The surface covered by the binder lay mostly on the β-strands of a DUF4440 domain-containing protein from Panagrolaimus, whose sequence here may represent a single domain. Aliphatic and aromatic side chains were mixed with polar and charged ones across these strands, the adjoining loops and part of a helix.

Target sequence: MTFSKEEAEKVKKHFHDETMKYFMAKDVKGLTSLYHPDAVLIHQGKWCAYGTDEISKKNEEIVNMTWDFDIKEVSTEATGDGKFVVHKSEFTGKQDPSKKGWFAQIYMKGEDGKYLIVHDIFSM

The starting design was a 90-residue minibinder that could not be placed reliably on the target.

Starting sequence: MRRRRRDEDDEDSEELLELLEEIFDEDYREDARRDRDGVAAFGFVVFAAVSAFLDDNPEAKKKAKELAREFGRKYPRFARAAQRYIDLLD

A model of the two together, with the target as the first chain:
Amino acid sequence: MTFSKEEAEKVKKHFHDETMKYFMAKDVKGLTSLYHPDAVLIHQGKWCAYGTDEISKKNEEIVNMTWDFDIKEVSTEATGDGKFVVHKSEFTGKQDPSKKGWFAQIYMKGEDGKYLIVHDIFSM
Amino acid sequence: MRRRRRDEDDEDSEELLELLEEIFDEDYREDARRDRDGVAAFGFVVFAAVSAFLDDNPEAKKKAKELAREFGRKYPRFARAAQRYIDLLD
């Protein structure tokens, strides 16, 4: 049975909703819980955090950023078995359109059917 | 370019997992600390290659391979890792 585009979009929506929830609450533990223990988080050209301990420390910084961006989906794709979902979005500053960037995430399905972020890169 | 079957989709997932785990090991983390421009550029190559692989689009695969080759020449430290993504797209 082939994993559909609609199912991939539901996975992406879950991560979008959970990320926004934890970010608005400044919930570092919540944000970090979205990541696989071996995940990597990359701020393009700035730093790389490997594993949830390093990612948690970066999330302490990230939750304190002012979020003032519009987000537009670029793509969401998946393997036929649904084990991996790959998502890219772009963002643009609401008050300053020259402030723009993109992010891309790979979600991996665990044995319990729950997805976690294994690869996360963003650029600003 | 041939359409992948269901059992080949399972093998694709295993291959992607191996690539992700191999690239983000201790050697990669050391290289990332030493070359921030390189790690940022490689992150983009990883995404482009994985996206092209999943989309199974011949033109996207060609562009991702060209990107990975240019990246490996510019950042020799990451060239072996970049070659593995080129091989994925062949």

Nothing was measured experimentally; all structures and effects on binding were computed predictions. Each variant was made by substituting binder residues in the working design, the best one up to that point.

Phe44 to His, in binder helix 2, was predicted to strengthen binding. His44 formed a hydrogen bond with target Gln44 and rested against target Trp102. Histidine keeps a flat ring while adding polar nitrogens, which probably suited a site between an amide and an aromatic group, although the start offered no dependable contacts for comparison. This variant became the working design.

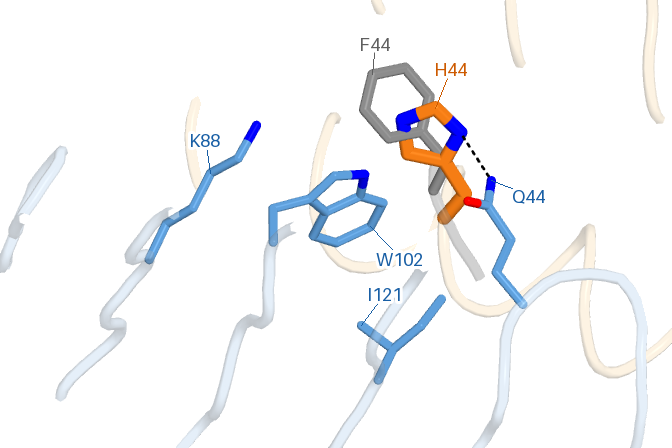
Phe44 to His, with the old side chain in gray, the new one in orange, and target Gln44, Lys88, Trp102 and Ile121 in blue. Dashes in these pictures mark polar contacts in a single prediction; the text follows the consensus of the predictions, so the two can differ.

With Leu17 to Ile and Asp37 to Asn, predicted affinity increased, and both were kept. In helix 1, Leu17 had touched target Phe84, whereas Ile17 also reached target Lys83. Position 37 had no persistent partner in either form. Binder Glu21 gained a salt bridge to target Lys83 and binder Val50 met target Val86, while binder Ser13, Leu16 and Phe24 lost contacts. A reseating of helix 1 may have helped, but neither substitution was tested alone.

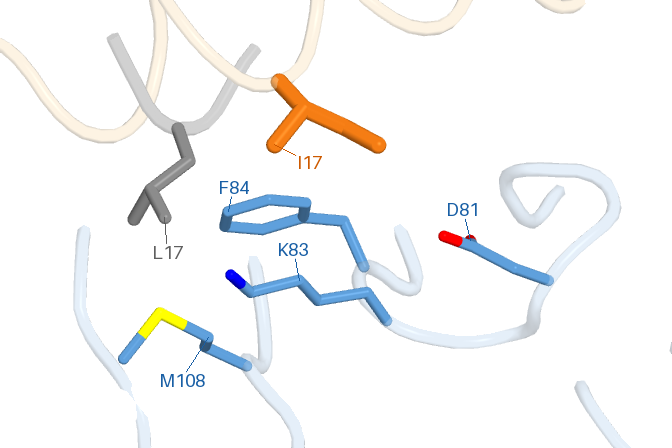
Leu17 to Ile, shown with target Asp81, Lys83, Phe84 and Met108.

Asp10 to Pro, Glu14 to Ser and Phe47 to Leu together were predicted to strengthen binding and were carried forward. Phe47 had lain against target Val86, Trp102, Ala104 and Ile121, of which the smaller Leu47 retained only Ala104. Positions 10 and 14 had made no lasting contacts, and afterward only Pro10 grazed the target, at Met1. The contacts did not explain the gain.

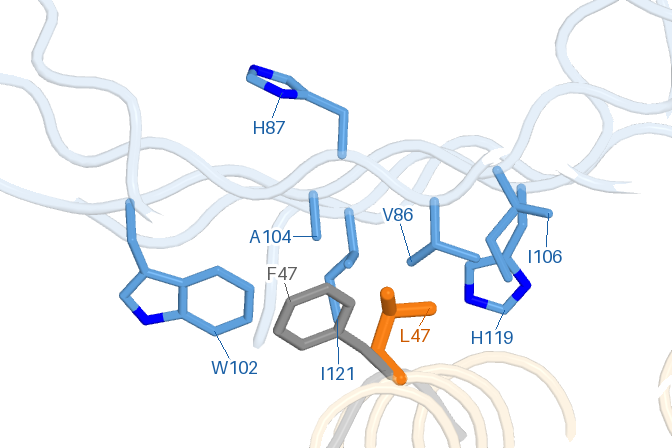
Phe47 to Leu, among target residues including Val86, Trp102, Ala104 and Ile121.

Arg36 to Gln sharply decreased predicted affinity and was discarded. In helix 2, Arg36 had lain along target Tyr50 and formed a salt bridge with target Glu54. The shorter, neutral glutamine only brushed target Cys48 and Glu54, and binder Leu16 also lost target Thr79. Arginine's combination of reach and positive charge appeared to matter here.

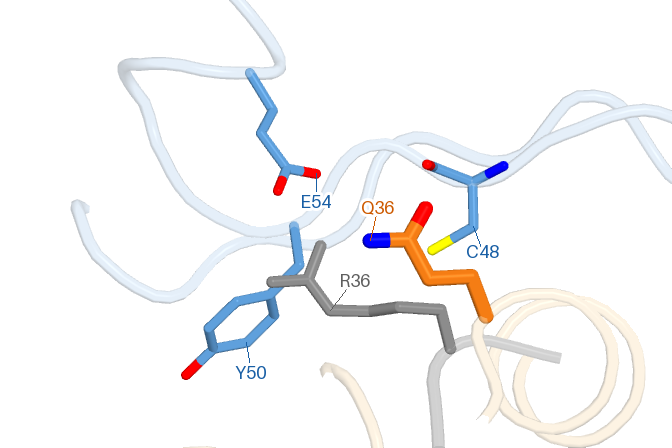
Arg36 to Gln, beside target Cys48, Tyr50 and Glu54.

Arg29 to Ile with Arg36 to Tyr was predicted to weaken binding greatly, so the working design stood. Ile29 kept only a glancing contact with target Asp38, the salt-bridge partner of Arg29. Tyr36 sat against target Cys48 and Tyr50 but could not replace the ion pair with Glu54. The binder shifted, and its Ser13 and Leu54 lost target Thr79 and Val86, respectively. Removing both charge pairs was a plausible cause, though the share of each was unknown.

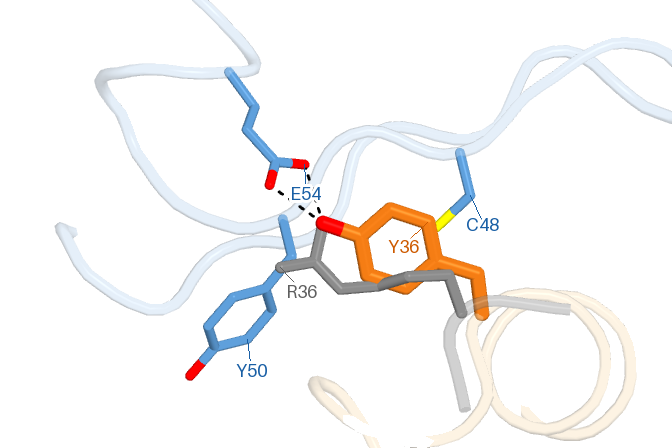
Arg36 to Tyr, beside target Cys48, Tyr50 and Glu54.

For Asp55 to Ser, predicted affinity decreased steeply, and the variant was set aside. Asp55 had been close to the similarly charged target Glu77, which Ser55 scarcely reached. Binder Arg36 gained a hydrogen bond to the backbone of target Cys48, and binder Leu54 gained contact with target Ala78. Relieving repulsion and adding contacts would ordinarily be expected to help, so the result went unexplained.

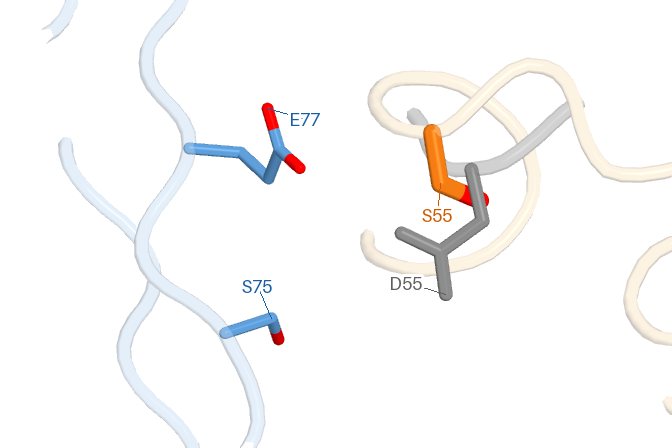
Asp55 to Ser, with target Ser75 and Glu77.

Gly43 to Asn and Ser51 to Gly, both in helix 2, were predicted to weaken binding markedly and were not kept. The backbone of Gly43 had hydrogen-bonded to target His119. Asn43 also bonded to His119, while pressing against it and target Val40 and Ile42. Gly51 lost the light contact of serine with target Lys88. Crowding at position 43 or a helix loosened by glycine at position 51 could have been responsible.

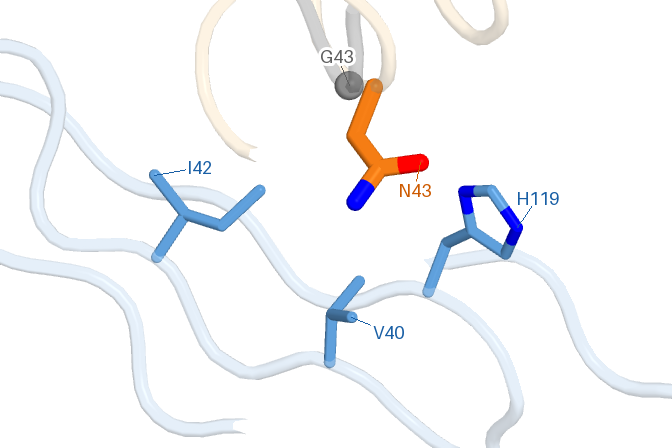
Gly43 to Asn, with target Val40, Ile42 and His119.

A variant combining Leu16 to Phe, Arg33 to Gln and Ala40 to Lys showed a large decrease in predicted affinity and was dropped. Leu16 had touched target Thr79, while Phe16 spread over target Glu77 through Thr79 and Phe84 through Val86. However, loop position 33 lost target Tyr50, and position 40 lost target Cys48. The binder moved, making new contacts through its Leu20 and Phe24 but losing those of Ser13 with target Thr79 and Gly80, along with the Glu21 salt bridge. The larger footprint of one side chain apparently did not offset losses elsewhere.

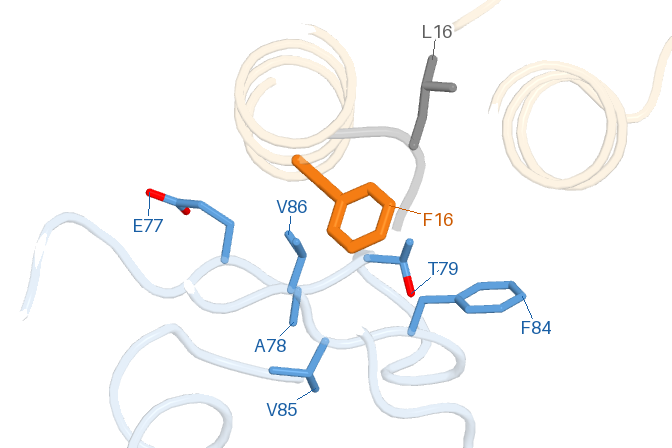
Leu16 to Phe, with the old binder laid onto the new pose, near target Glu77, Ala78, Thr79, Phe84, Val85 and Val86.

Leu20 to Phe, Glu21 to Asp and Ile23 to Val were together predicted to weaken binding, leaving the working design unchanged. In a shifted pose, position 20 exchanged target Phe84 for His36, Met108 and Val118. Asp21 lacked glutamate's contact with target Phe84 and its salt bridge to Lys83, and Val23 lost a faint contact with target His119. Binder residues 13, 16 and 17 also changed partners, suggesting that helix 1 had settled less favorably.

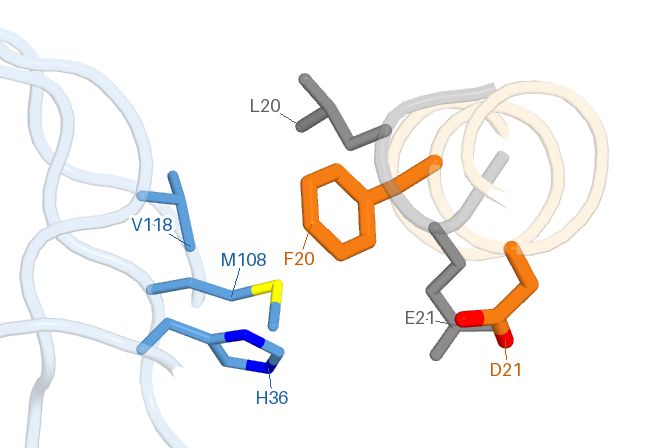
Leu20 to Phe and Glu21 to Asp, with the old binder laid onto the new pose, near target His36, Met108 and Val118.

Arg29 to Ser alone greatly decreased predicted affinity and was rejected. Arg29 had lain against target Asp38 and paired with its charge, whereas serine made no stable contact and the binder shifted. This agreed with the earlier variant containing Ile29 and suggested that the salt bridge helped position helix 1.

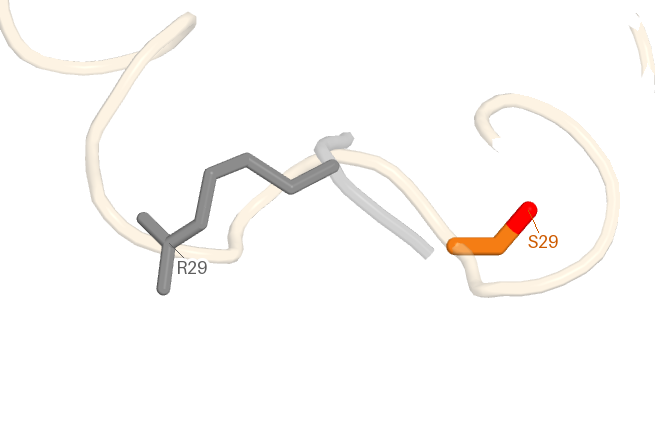
Arg29 to Ser, with the old binder laid onto the new pose and no target residue near enough to be drawn.

Val50 to Leu was predicted to weaken binding severely and was not retained. Val50 had rested against target Val86, but the variant could no longer be positioned with confidence, so its contacts could not be read. The longer leucine may have been too bulky for the space between helix 2 and the target strands, despite being similarly hydrophobic.

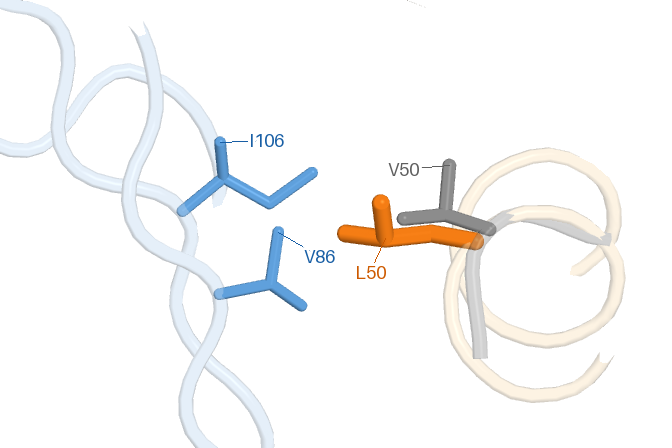
Val50 to Leu, with the variant laid onto the earlier design's pose, near target Val86 and Ile106.

Predicted affinity increased with Ile17 to Val and Ala40 to Met, and this variant became the working design. Ala40 had reached only target Cys48, while Met40 extended across Ile42, Gly45, Trp47 and Cys48. Val17 kept target Thr79 and Phe84 and added Lys83. Binder Arg36 also gained contact with target Cys48, including a hydrogen bond to its backbone. The flexible, nonpolar methionine probably covered surface that alanine had left open, though its effect was not isolated.

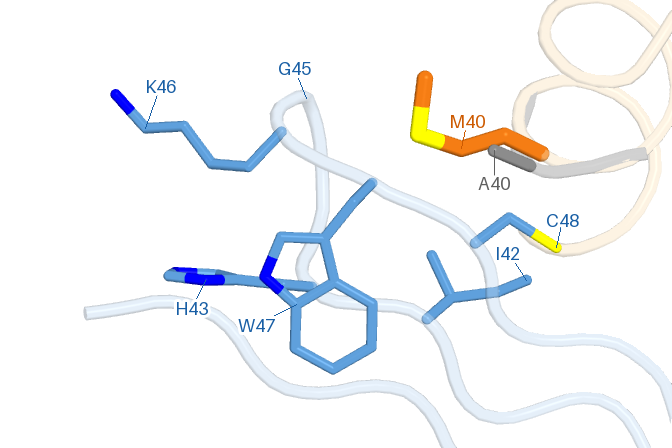
Ala40 to Met, with target Ile42, His43, Gly45, Lys46, Trp47 and Cys48.

Glu21 to Leu, Asp25 to Arg and Asp55 to Ser were jointly predicted to strengthen binding, and all were adopted. Leu21 stayed against target Phe84 without the salt bridge to target Lys83, which binder Glu18 took over. Position 25, previously unengaged, now grazed target Asp38, and Ser55 removed the negative charge near target Glu77. Binder Ser14 gained target Thr79 and a hydrogen bond to Asp81, while binder Val17, Leu20 and Phe24 gave up contacts. A less negative binder may have suited these acidic patches. Since Asp55 to Ser had fared badly alone, either its effect depended on context or the other substitutions outweighed it.

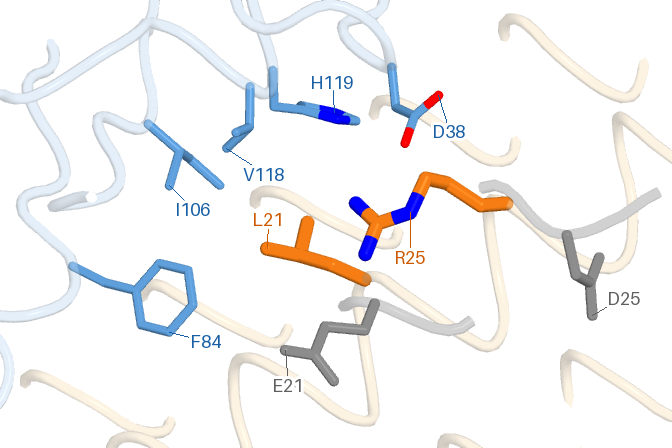
Glu21 to Leu and Asp25 to Arg, with the old binder laid onto the new pose, near target Asp38, Phe84, Ile106, Val118 and His119.

Arg25 to Leu with Leu47 to Phe produced a large decrease in predicted affinity and was discarded. Leu25 lost the marginal contact with target Asp38. Leu47 had by then fitted among target Lys88, Trp102 and Ala104, but Phe47 met only Trp102, and the binder adopted a different pose. Both comparisons of leucine with phenylalanine at position 47 favored the variant with leucine, perhaps because the rigid ring fitted poorly, although each included other substitutions.

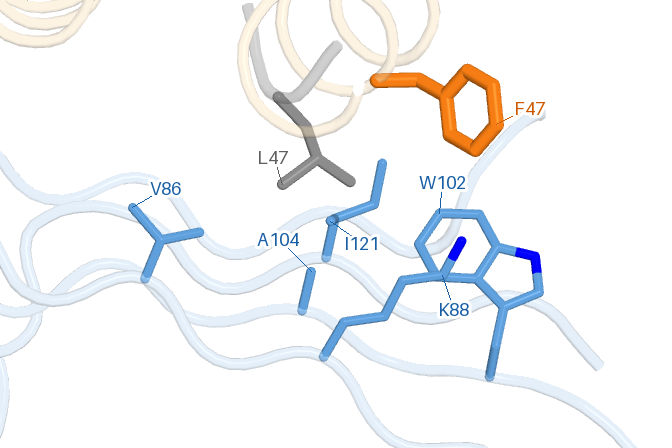
Leu47 to Phe, with target Val86, Lys88, Trp102, Ala104 and Ile121.

Val17 to Leu and Met40 to Glu were predicted to weaken binding substantially, and neither was kept. Position 17 touched target Phe84 in both forms. Glu40 retained target Ile42 and Cys48 and hydrogen-bonded to the Gly45 backbone, but lost Lys46 and Trp47. Binder His44 and Leu47 gained contacts, while binder Leu54 lost target Ala78. Stripping water from a carboxylate on this largely nonpolar patch may have cost more than the hydrogen bond returned.

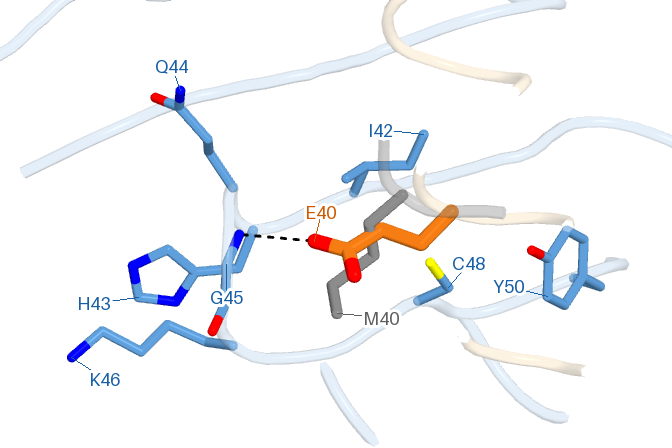
Met40 to Glu, among target residues including Ile42, Gly45, Lys46 and Cys48.

With Met40 to Ser and Leu47 to Met, predicted affinity decreased, and the working design was retained. Ser40 hydrogen-bonded to the backbone of target Gly45 but gave up methionine's broad coverage. Met47 kept target Ala104 and traded Lys88 and Trp102 for Ile106, His119 and Ile121. Binder His44 and Val50 also gained contacts. Lost packing at position 40 was a plausible cause, inseparable here from the change at 47.

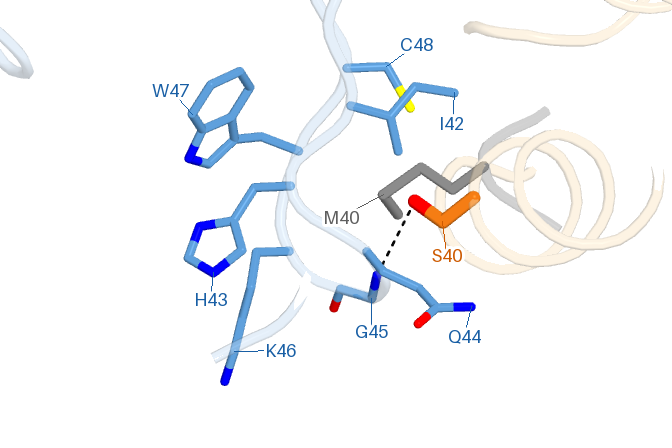
Met40 to Ser, among target residues including Ile42, Gly45, Trp47 and Cys48.

The best design overall was the one formed when Leu21, Arg25 and Ser55 were adopted. It also carried Pro10, Ser14, Val17, Asn37, Met40, His44 and Leu47. Its predicted affinity was far above that of the start, and its interface was modelled with confidence.

Final sequence: MRRRRRDEDPEDSSELVELLLEIFREDYREDARRDRNGVMAFGHVVLAAVSAFLSDNPEAKKKAKELAREFGRKYPRFARAAQRYIDLLD

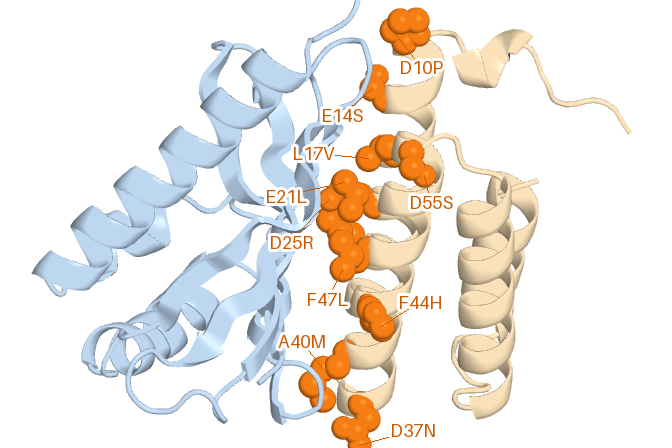
The whole final complex, with the target in pale blue, the binder in pale orange, and side chains that differ from the start as orange spheres.

Overall, the predictions favored two helices presenting closely fitted, mostly nonpolar side chains to the target strands. On binder helix 2, that meant a long, uncharged Met40 over target Ile42 and Gly45 through Cys48, a polar ring at His44 to bond with target Gln44, and a medium aliphatic Leu47 beside target Trp102 and Ala104. Small residues were favored at binder Gly43, Val50 and Ser51, which faced target His119, Ile106 and Lys88, respectively, while binder Leu54 covered target Glu77 through Thr79 and Val86.

On helix 1, the favored arrangement put nonpolar Val17 and Leu21 against target Phe84, with binder Ser14 and Glu18 engaging target Asp81 and Lys83. The binder's aromatic Phe24 and Tyr28, never varied, contacted target Val40 and Tyr50, respectively. The predictions also favored keeping arginine at binder positions 29 and 36, partners of target Asp38 and Glu54 in earlier designs, although neither salt bridge appeared among the final contacts.

The clearest changes to avoid were removing those arginines and enlarging Val50 to leucine, while Ser55 was disfavored alone and accepted only in combination. On the weaker evidence of combined substitutions, the predictions also disfavored charged or small residues at position 40, asparagine at 43, glycine at 51, and phenylalanine at 16, 20 or 47.